# An antibody Fv against a DUF1851 domain-containing protein

The binder covered a mostly helical surface of its target, a DUF1851 domain-containing protein. On this surface, a row of acidic side chains lay beside a hydrophobic patch flanked by basic residues.

Target sequence: MFYRDLFQVFGPDPLYKEEEGIAILREQYGIEAPEQIFKQIYCGLSNNSEFQTLYGHLNLKSLKWDLVRLKTAEFTKFGRNATYPDYMLEISEDFNACGSKFCIDAREEVANHWLKFGTWAEPPMFIERSLIIPGESGLHLMEGHTILGTLLGAIKYKFVQLADTHELYIASQK

Starting Fv: VH: QITLKESGPTLVKPTQTLTLTCTVSGFSLTKHSVHWIRQPPGKALEWLGVIFVRGKTKYNAAFMSRLTITKDNSKNQVVLTMNNMDPVDTATYYCARLSEYHPGRTYWGQGTLVTVSS VL: DIQMTQSPSSLSASVGDRVTITCKASQDIEDELAWYQQKPGKAPKLLIYDADTRQTGVPDRFSGSGYGTDFTFTISSLQPEDIATYFCQQSDYYPWTFGQGTKLEIK

A model of the two together, with the target as the first chain:
Amino acid sequence: MFYRDLFQVFGPDPLYKEEEGIAILREQYGIEAPEQIFKQIYCGLSNNSEFQTLYGHLNLKSLKWDLVRLKTAEFTKFGRNATYPDYMLEISEDFNACGSKFCIDAREEVANHWLKFGTWAEPPMFIERSLIIPGESGLHLMEGHTILGTLLGAIKYKFVQLADTHELYIASQK
Amino acid sequence: QITLKESGPTLVKPTQTLTLTCTVSGFSLTKHSVHWIRQPPGKALEWLGVIFVRGKTKYNAAFMSRLTITKDNSKNQVVLTMNNMDPVDTATYYCARLSEYHPGRTYWGQGTLVTVSS
Amino acid sequence: DIQMTQSPSSLSASVGDRVTITCKASQDIEDELAWYQQKPGKAPKLLIYDADTRQTGVPDRFSGSGYGTDFTFTISSLQPEDIATYFCQQSDYYPWTFGQGTKLEIK
Repeated sequence: MFYRDLFQVFGPDPLYKEEEGIAILREQYGIEAPEQIFKQIYCGLSNNSEFQTLYGHLNLKSLKWDLVRLKTAEFTKFGRNATYPDYMLEISEDFNACGSKFCIDAREEVANHWLKFGTWAEPPMFIERSLIIPGESGLHLMEGHTILGTLLGAIKYKFVQLADTHELYIASQK
Repeated sequence: QITLKESGPTLVKPTQTLTLTCTVSGFSLTKHSVHWIRQPPGKALEWLGVIFVRGKTKYNAAFMSRLTITKDNSKNQVVLTMNNMDPVDTATYYCARLSEYHPGRTYWGQGTLVTVSS
Repeated sequence: DIQMTQSPSSLSASVGDRVTITCKASQDIEDELAWYQQKPGKAPKLLIYDADTRQTGVPDRFSGSGYGTDFTFTISSLQPEDIATYFCQQSDYYPWTFGQGTKLEIK
């Protein structure tokens, strides 16, 4: 089962097939991943055209997903390894001369979570770059450009008390 | 191949408005920011401003009262407008694809010299 | 605004010499510093980014170092084609600012 095959499982409206499709991936194809990965990537982005282009060649059974924590300073390098780096830059620059918590996020509950805990509620998702770009090293951001942009803006403009470490998902080769 | 090319008048009279167009190729303005930078003859480069992918702008405060940057994503064009030109604004004007997150991936236009004189 | 001060403003050296140019930022910019080479009538060419990382295709004789406010650019063995103006640029805070340049000449 390759990423490009996910459309066969979830179809044009993946939300109607979320539980059934995830069960097929786990039980029929032996795919192992965290629940958030199944729901947000394998189901929710199963028919996304850019994900199909970038990740369609990945064998999902051969992927290993780890939830890890890294120190705040280690995230500053990840901006260069993203599909939409200038979008993240624009998000991070929203905090220059910011006068309101809604610069963090228009949704009050999300903004309040950052103010209270100094981090994101749901982690961004990365993949080892060698799996998508031959000869490259490091991590590539698959999903979470807005929340990584928010973290980078908070580092630069220091408008929130950040946690010391932050969670992320990493996909690697088994 | 990624390119940027500045076009517009090379001679402007004092008090007139300068309009320069940057035509880009090989990348999308929906994915990359574009900067405007100028260099007066024999002097340091001066950063003028940037237009981001969603269309937000940032300007150098020294110029912001008379500077506007706009774009048309479908035409691959970024436009610099600078009002009330003065002889001290004589410079080579560059558009460039620069990124804080990808500093090694920089692309400059060839530049266009704009002379402001009576 | 962050001010970038280069030293020296001009420099004359012989082929094969080691050349050193310094740049000082008016506040801490970590490693968000680039070095450019500019020849007359040409757009700037990036040589070094992140204070110490060579751009692809840039010869090994060019190097950079520093962190915080004090930065150094070095040409280990000067070549005839290295005649140019060299300048630093910070990209940590808007507006991005540039050093005034160092004009390098061959004796």

All structures and outcomes came from computational prediction, and nothing was measured in a laboratory. Residues are numbered sequentially along each chain, not by an antibody scheme.

In the starting design, VH CDR-H2 faced the target's acidic Glu90, Glu93 and Asp94, while CDR-H3 covered its hydrophobic Pro85, Met88, Leu89 and Leu152. VL reached target Arg80 and Lys156. Each candidate carried one substitution and was compared with the current lead, the best design up to that point.

## 1. VH arginine 54 to histidine

Changing VH arginine 54 to histidine in CDR-H2 was computed to be strongly unfavorable. The arginine had formed salt bridges with target Glu90 and Asp94, made a backbone hydrogen bond to Glu90 and rested against Tyr87. With histidine, the binder could not be placed reliably. Shorter and mostly neutral, histidine probably could not engage both carboxylates. The starting design remained the current lead.

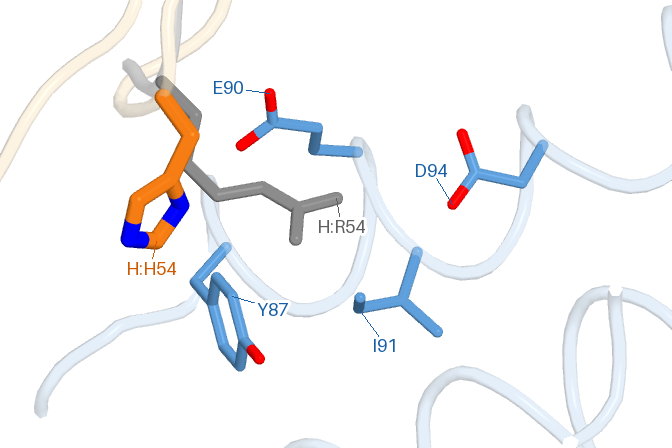
VH arginine 54 (gray, the old side chain) to histidine (orange, the new one), with target Tyr87, Glu90, Ile91 and Asp94 in blue. Only one of the repeated predictions is pictured each time, with dashes for its possible hydrogen bonds; the text follows the consensus of the predictions, so the two can differ.

## 2. VL tyrosine 49 to asparagine

With the framework substitution of VL tyrosine 49 to asparagine, predicted affinity fell. The tyrosine had only grazed target Arg80, yet the candidate yielded no dependable binding arrangement. So faint a contact did not explain the loss, though the ring may have supported neighboring loops. Tyrosine was kept.

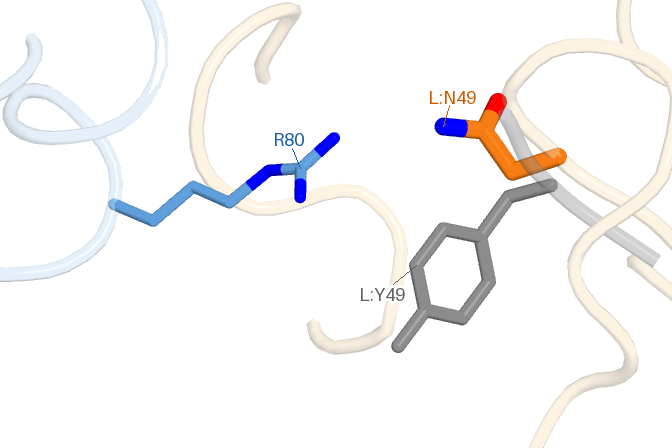
VL tyrosine 49 to asparagine, with target Arg80.

## 3. VL serine 91 to tyrosine

On changing VL serine 91 to tyrosine in CDR-L3, the modelled interface improved. Neither residue touched the target consistently, so direct contacts offered no explanation. The larger side chain may have filled space within the Fv and steadied its loops. This candidate became the current lead.

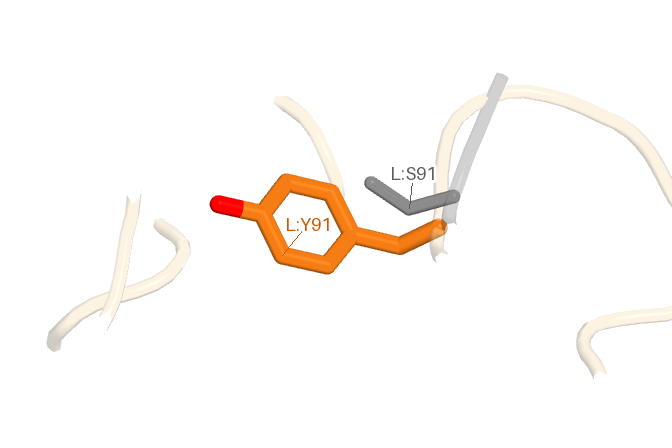
VL serine 91 to tyrosine, with no target residue near enough to be drawn.

## 4. VH serine 99 to phenylalanine

The CDR-H3 substitution of VH serine 99 to phenylalanine made the modelled interface deteriorate sharply. Serine had hydrogen-bonded to target Asp86, whereas phenylalanine, lacking a hydroxyl, merely brushed Arg80 and Pro85. The binder shifted, losing the salt bridges from VH Lys31 to target Glu50 and from VH Glu100 to target Lys156. The ring was probably too large for this polar site, and serine stayed.

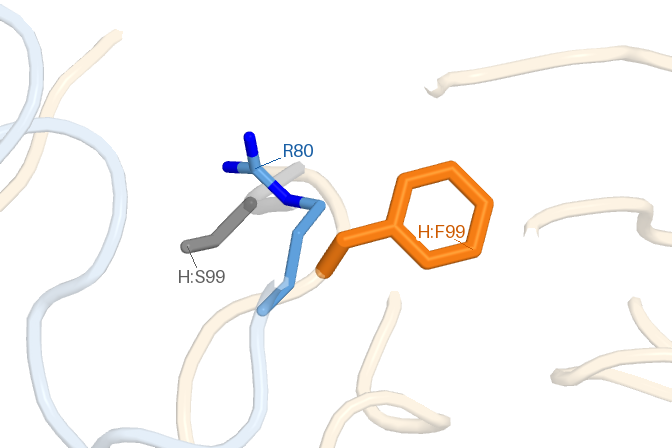
VH serine 99 to phenylalanine, with target Arg80 and the old binder superimposed on the new pose.

## 5. VH histidine 102 to glutamine

After the change of VH histidine 102 to glutamine in CDR-H3, predicted affinity rose. Both residues lay against target Arg80 and Pro85. Glutamine also hydrogen-bonded to the Arg80 backbone, as histidine had in the starting design but not in the current lead. Its flexible amide may have fitted this site more easily.

Elsewhere, VH Lys56 lost a hydrogen bond to the target Glu93 backbone, and VH Arg105 approached the like-charged target Arg129. The candidate became the current lead, carrying VL Tyr91 and VH Gln102.

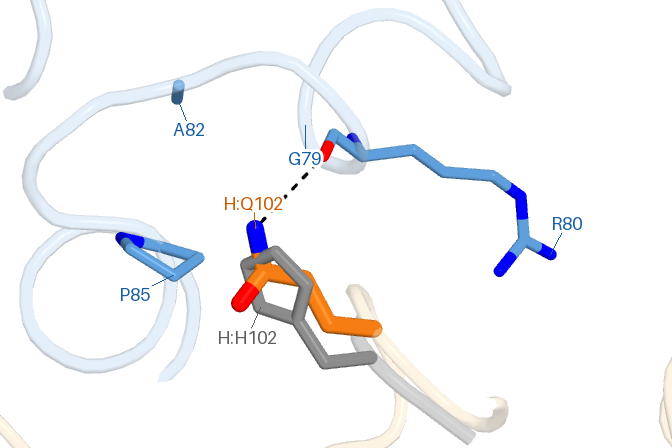
VH histidine 102 to glutamine, with target Gly79, Arg80, Ala82 and Pro85.

## 6. VH tyrosine 101 to phenylalanine

Changing VH tyrosine 101 to phenylalanine in CDR-H3 left predicted affinity about level. Either ring covered target Gly79, Pro85, Met88, Leu89 and Leu152. The hydrogen bond to target Ser92 disappeared, and a backbone hydrogen bond to Arg80 appeared. This suggested that hydrophobic packing mattered more than the hydroxyl. The current lead kept tyrosine.

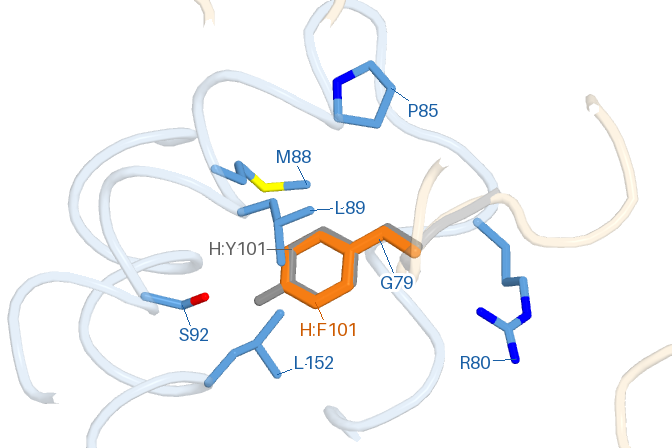
VH tyrosine 101 to phenylalanine, with target Pro85, Met88, Leu89, Ser92 and Leu152.

## 7. VH tyrosine 101 to isoleucine

At the same position, VH tyrosine 101 to isoleucine was computed to be unfavorable. Like phenylalanine, isoleucine traded the bond to target Ser92 for a backbone bond to Arg80, but it also failed to reach Leu152. The shorter, branched side chain probably filled the patch less completely. Gains elsewhere, including a salt bridge from VL Asp50 to target Lys77, did not compensate, and the substitution was dropped.

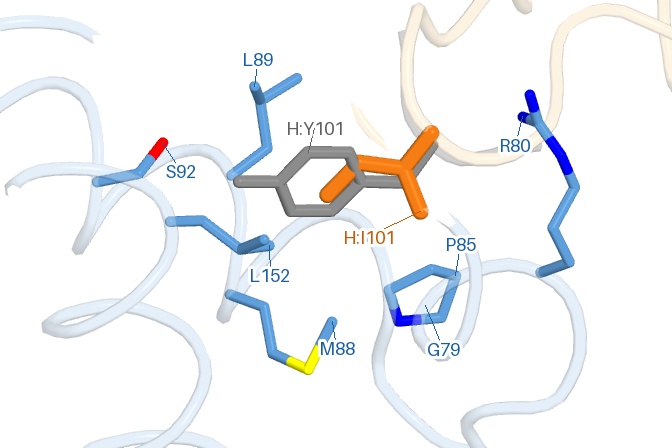
VH tyrosine 101 to isoleucine, with target Pro85, Met88, Leu89, Ser92 and Leu152.

## 8. VH glutamine 102 to tyrosine

With VH glutamine 102 changed to tyrosine in CDR-H3, predicted affinity fell steeply. Tyrosine still lay against target Arg80 and Pro85 but made no hydrogen bond to the Arg80 backbone. That alone seemed insufficient to explain so large a fall. Bulkier than histidine or glutamine, tyrosine may also have fitted poorly. Glutamine was retained.

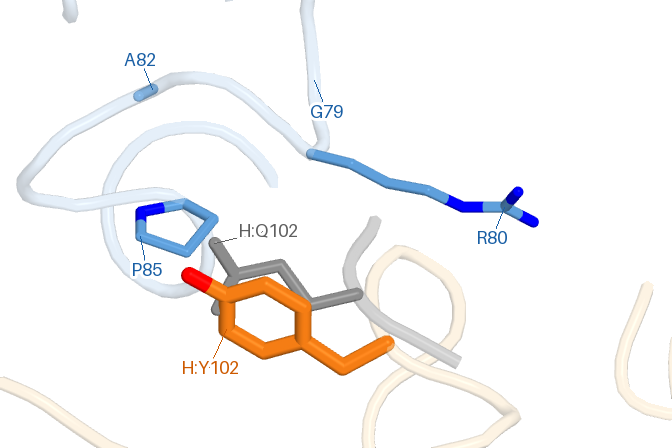
VH glutamine 102 to tyrosine, with target Gly79, Arg80, Ala82 and Pro85.

## 9. VL aspartate 92 to glycine

In CDR-L3, VL aspartate 92 to glycine was computed to be roughly neutral. The hydrogen bond to target Lys156 came from the binder's backbone and survived removal of the side chain. The carboxylate apparently added little despite the nearby lysine. The current lead was unchanged.

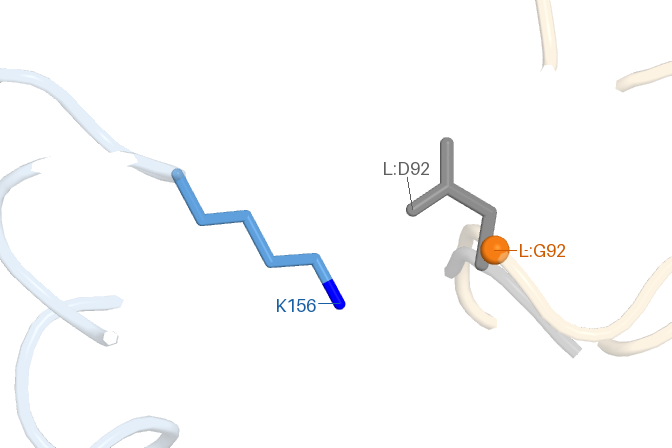
VL aspartate 92 to glycine, with target Lys156.

## 10. VH valine 53 to tyrosine

On changing VH valine 53 to tyrosine in CDR-H2, the modelled interface deteriorated severely. Valine had sat against target Asp86, with its backbone hydrogen-bonded to Glu90. The candidate gave no trustworthy placement on the target. A large ring may have crowded the helix and disturbed neighboring VH Arg54. Valine stayed.

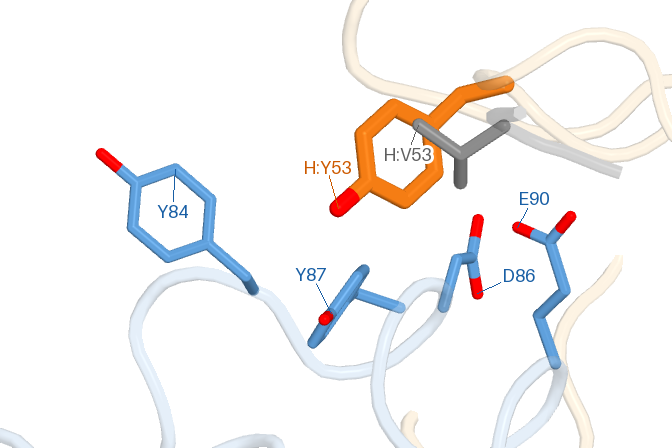
VH valine 53 to tyrosine, with target Tyr84, Asp86, Tyr87 and Glu90.

## 11. VL tyrosine 93 to phenylalanine

The CDR-L3 substitution of VL tyrosine 93 to phenylalanine made little difference to predicted affinity. Tyrosine had leaned on target Lys156 and Tyr157, while phenylalanine kept only the Lys156 contact. Both the hydroxyl and the Tyr157 contact therefore appeared dispensable. The substitution was not carried forward.

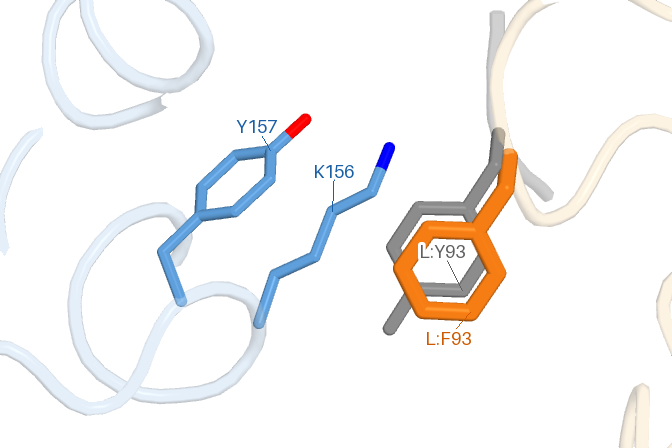
VL tyrosine 93 to phenylalanine, with target Lys156 and Tyr157.

## 12. VL tyrosine 93 to arginine

With VL tyrosine 93 changed to arginine, the modelled interface held steady overall. Packing against target Lys156 and Tyr157 gave way to a glancing contact with Lys156. Tolerance of both phenylalanine and a positive charge suggested that this side chain contributed little. Tyrosine again stayed.

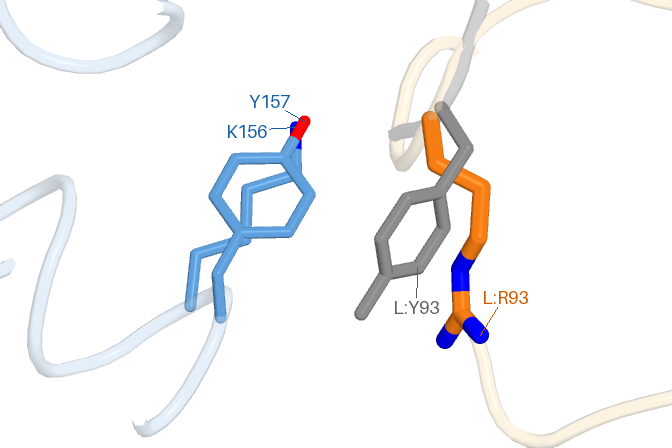
VL tyrosine 93 to arginine, with target Lys156 and Tyr157.

## 13. VH leucine 98 to methionine

Changing VH leucine 98 to methionine in CDR-H3 had no clear computed effect. Both side chains only skimmed target Asp86, and their similar size and hydrophobicity probably made them interchangeable. VH Arg105 no longer sat close to target Arg129, with no evident benefit. The current lead kept leucine.

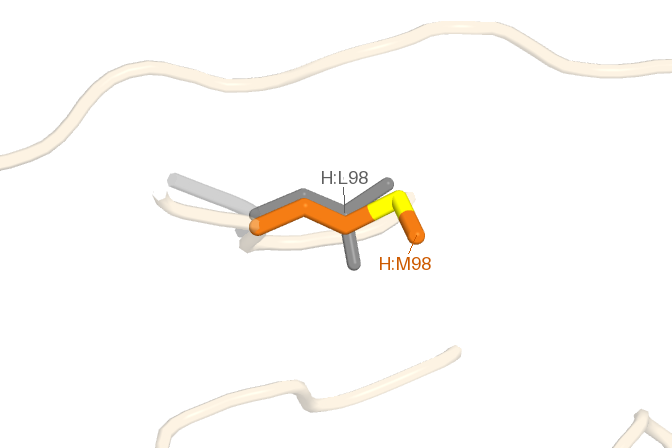
VH leucine 98 to methionine, with no target residue near enough to be drawn.

## 14. VL tyrosine 94 to leucine

After the change of VL tyrosine 94 to leucine in CDR-L3, predicted affinity stayed much the same. Tyrosine had rested on target Glu93, which leucine scarcely reached. VH Lys58 also lost its packing and salt bridge with that glutamate. These contacts seemed to matter little, as is common for charge pairs that compete with water. The candidate was set aside.

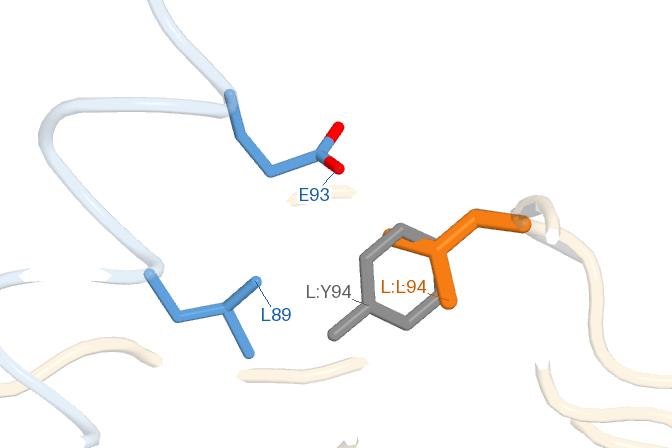
VL tyrosine 94 to leucine, with target Leu89 and Glu93.

## 15. VL aspartate 92 to phenylalanine

The CDR-L3 substitution of VL aspartate 92 to phenylalanine was computed to be favorable. The backbone hydrogen bond to target Lys156 persisted, and the differences lay elsewhere. VH Arg54 gained packing against target Ile91, VH Glu100 a backbone hydrogen bond to target Arg80, and VL Glu32 a salt bridge with target Lys77. Meanwhile, VH Ser33 stopped packing against target Asp86, and VH Gln102 lost its hydrogen bond and packing with target Arg80.

Glycine had removed the same charge without benefit, so the ring may have helped indirectly by adjusting how the loops sat. This candidate became the current lead.

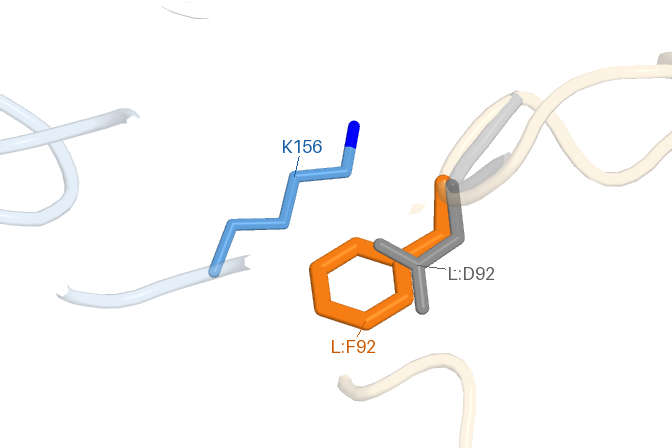
VL aspartate 92 to phenylalanine, with target Lys156.

## 16. VL tyrosine 94 to phenylalanine

Changing VL tyrosine 94 to phenylalanine in CDR-L3 left the modelled interface about as good as before. The ring still lay against target Glu93, although VH Lys58 lost its salt bridge there. VH Ser33 regained packing against target Asp86, and VH Gln102 its bond to the target Arg80 backbone. As with leucine, the hydroxyl appeared unnecessary. The current lead was retained.

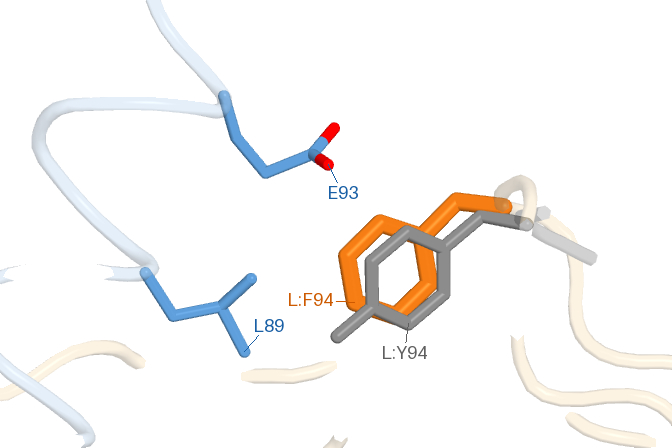
VL tyrosine 94 to phenylalanine, with target Leu89 and Glu93.

## The final design

Candidate 15 ranked best overall, with a modelled interface far better than that of the starting design, and its predicted placement was confident. It combined VL serine 91 to tyrosine, VH histidine 102 to glutamine and VL aspartate 92 to phenylalanine.

Final Fv: VH: QITLKESGPTLVKPTQTLTLTCTVSGFSLTKHSVHWIRQPPGKALEWLGVIFVRGKTKYNAAFMSRLTITKDNSKNQVVLTMNNMDPVDTATYYCARLSEYQPGRTYWGQGTLVTVSS VL: DIQMTQSPSSLSASVGDRVTITCKASQDIEDELAWYQQKPGKAPKLLIYDADTRQTGVPDRFSGSGYGTDFTFTISSLQPEDIATYFCQQYFYYPWTFGQGTKLEIK

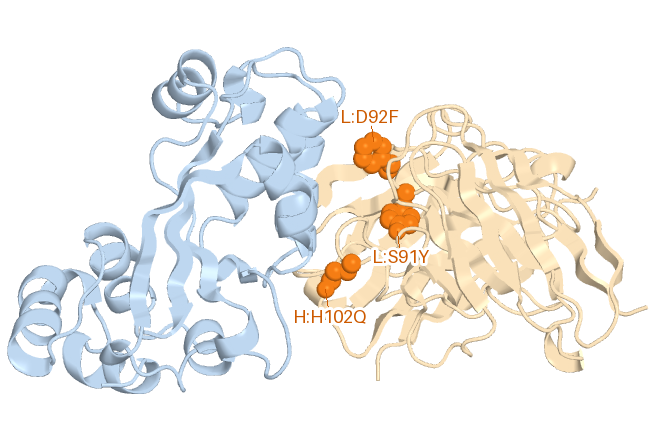
The whole final complex, with the target pale blue, the binder pale orange and side chains that differ from the start as orange spheres.

## What this target wants from a binder

The predictions favored an interface carried mainly by VH. In CDR-H2, they favored the long, positive Arg54 against target Glu90 and Asp94, with the compact VH Val53 beside it. In CDR-H3, they favored a small hydrogen-bond donor at position 99 facing target Asp86, and an aromatic ring at 101 spanning the hydrophobic patch as far as target Leu152. At VH 102, flexible, polar glutamine did best.

In VL, the predictions favored aromatic residues at 49, 91 and 92, probably for indirect support, since these side chains made little or no contact with the target. VL 93, VL 94 and VH 98 tolerated the alternatives tried.

The predictions argued against large rings at VH 53, 99 and 102, against a shorter, mostly neutral residue at VH 54, and against giving up the ring at VH 101 or VL 49.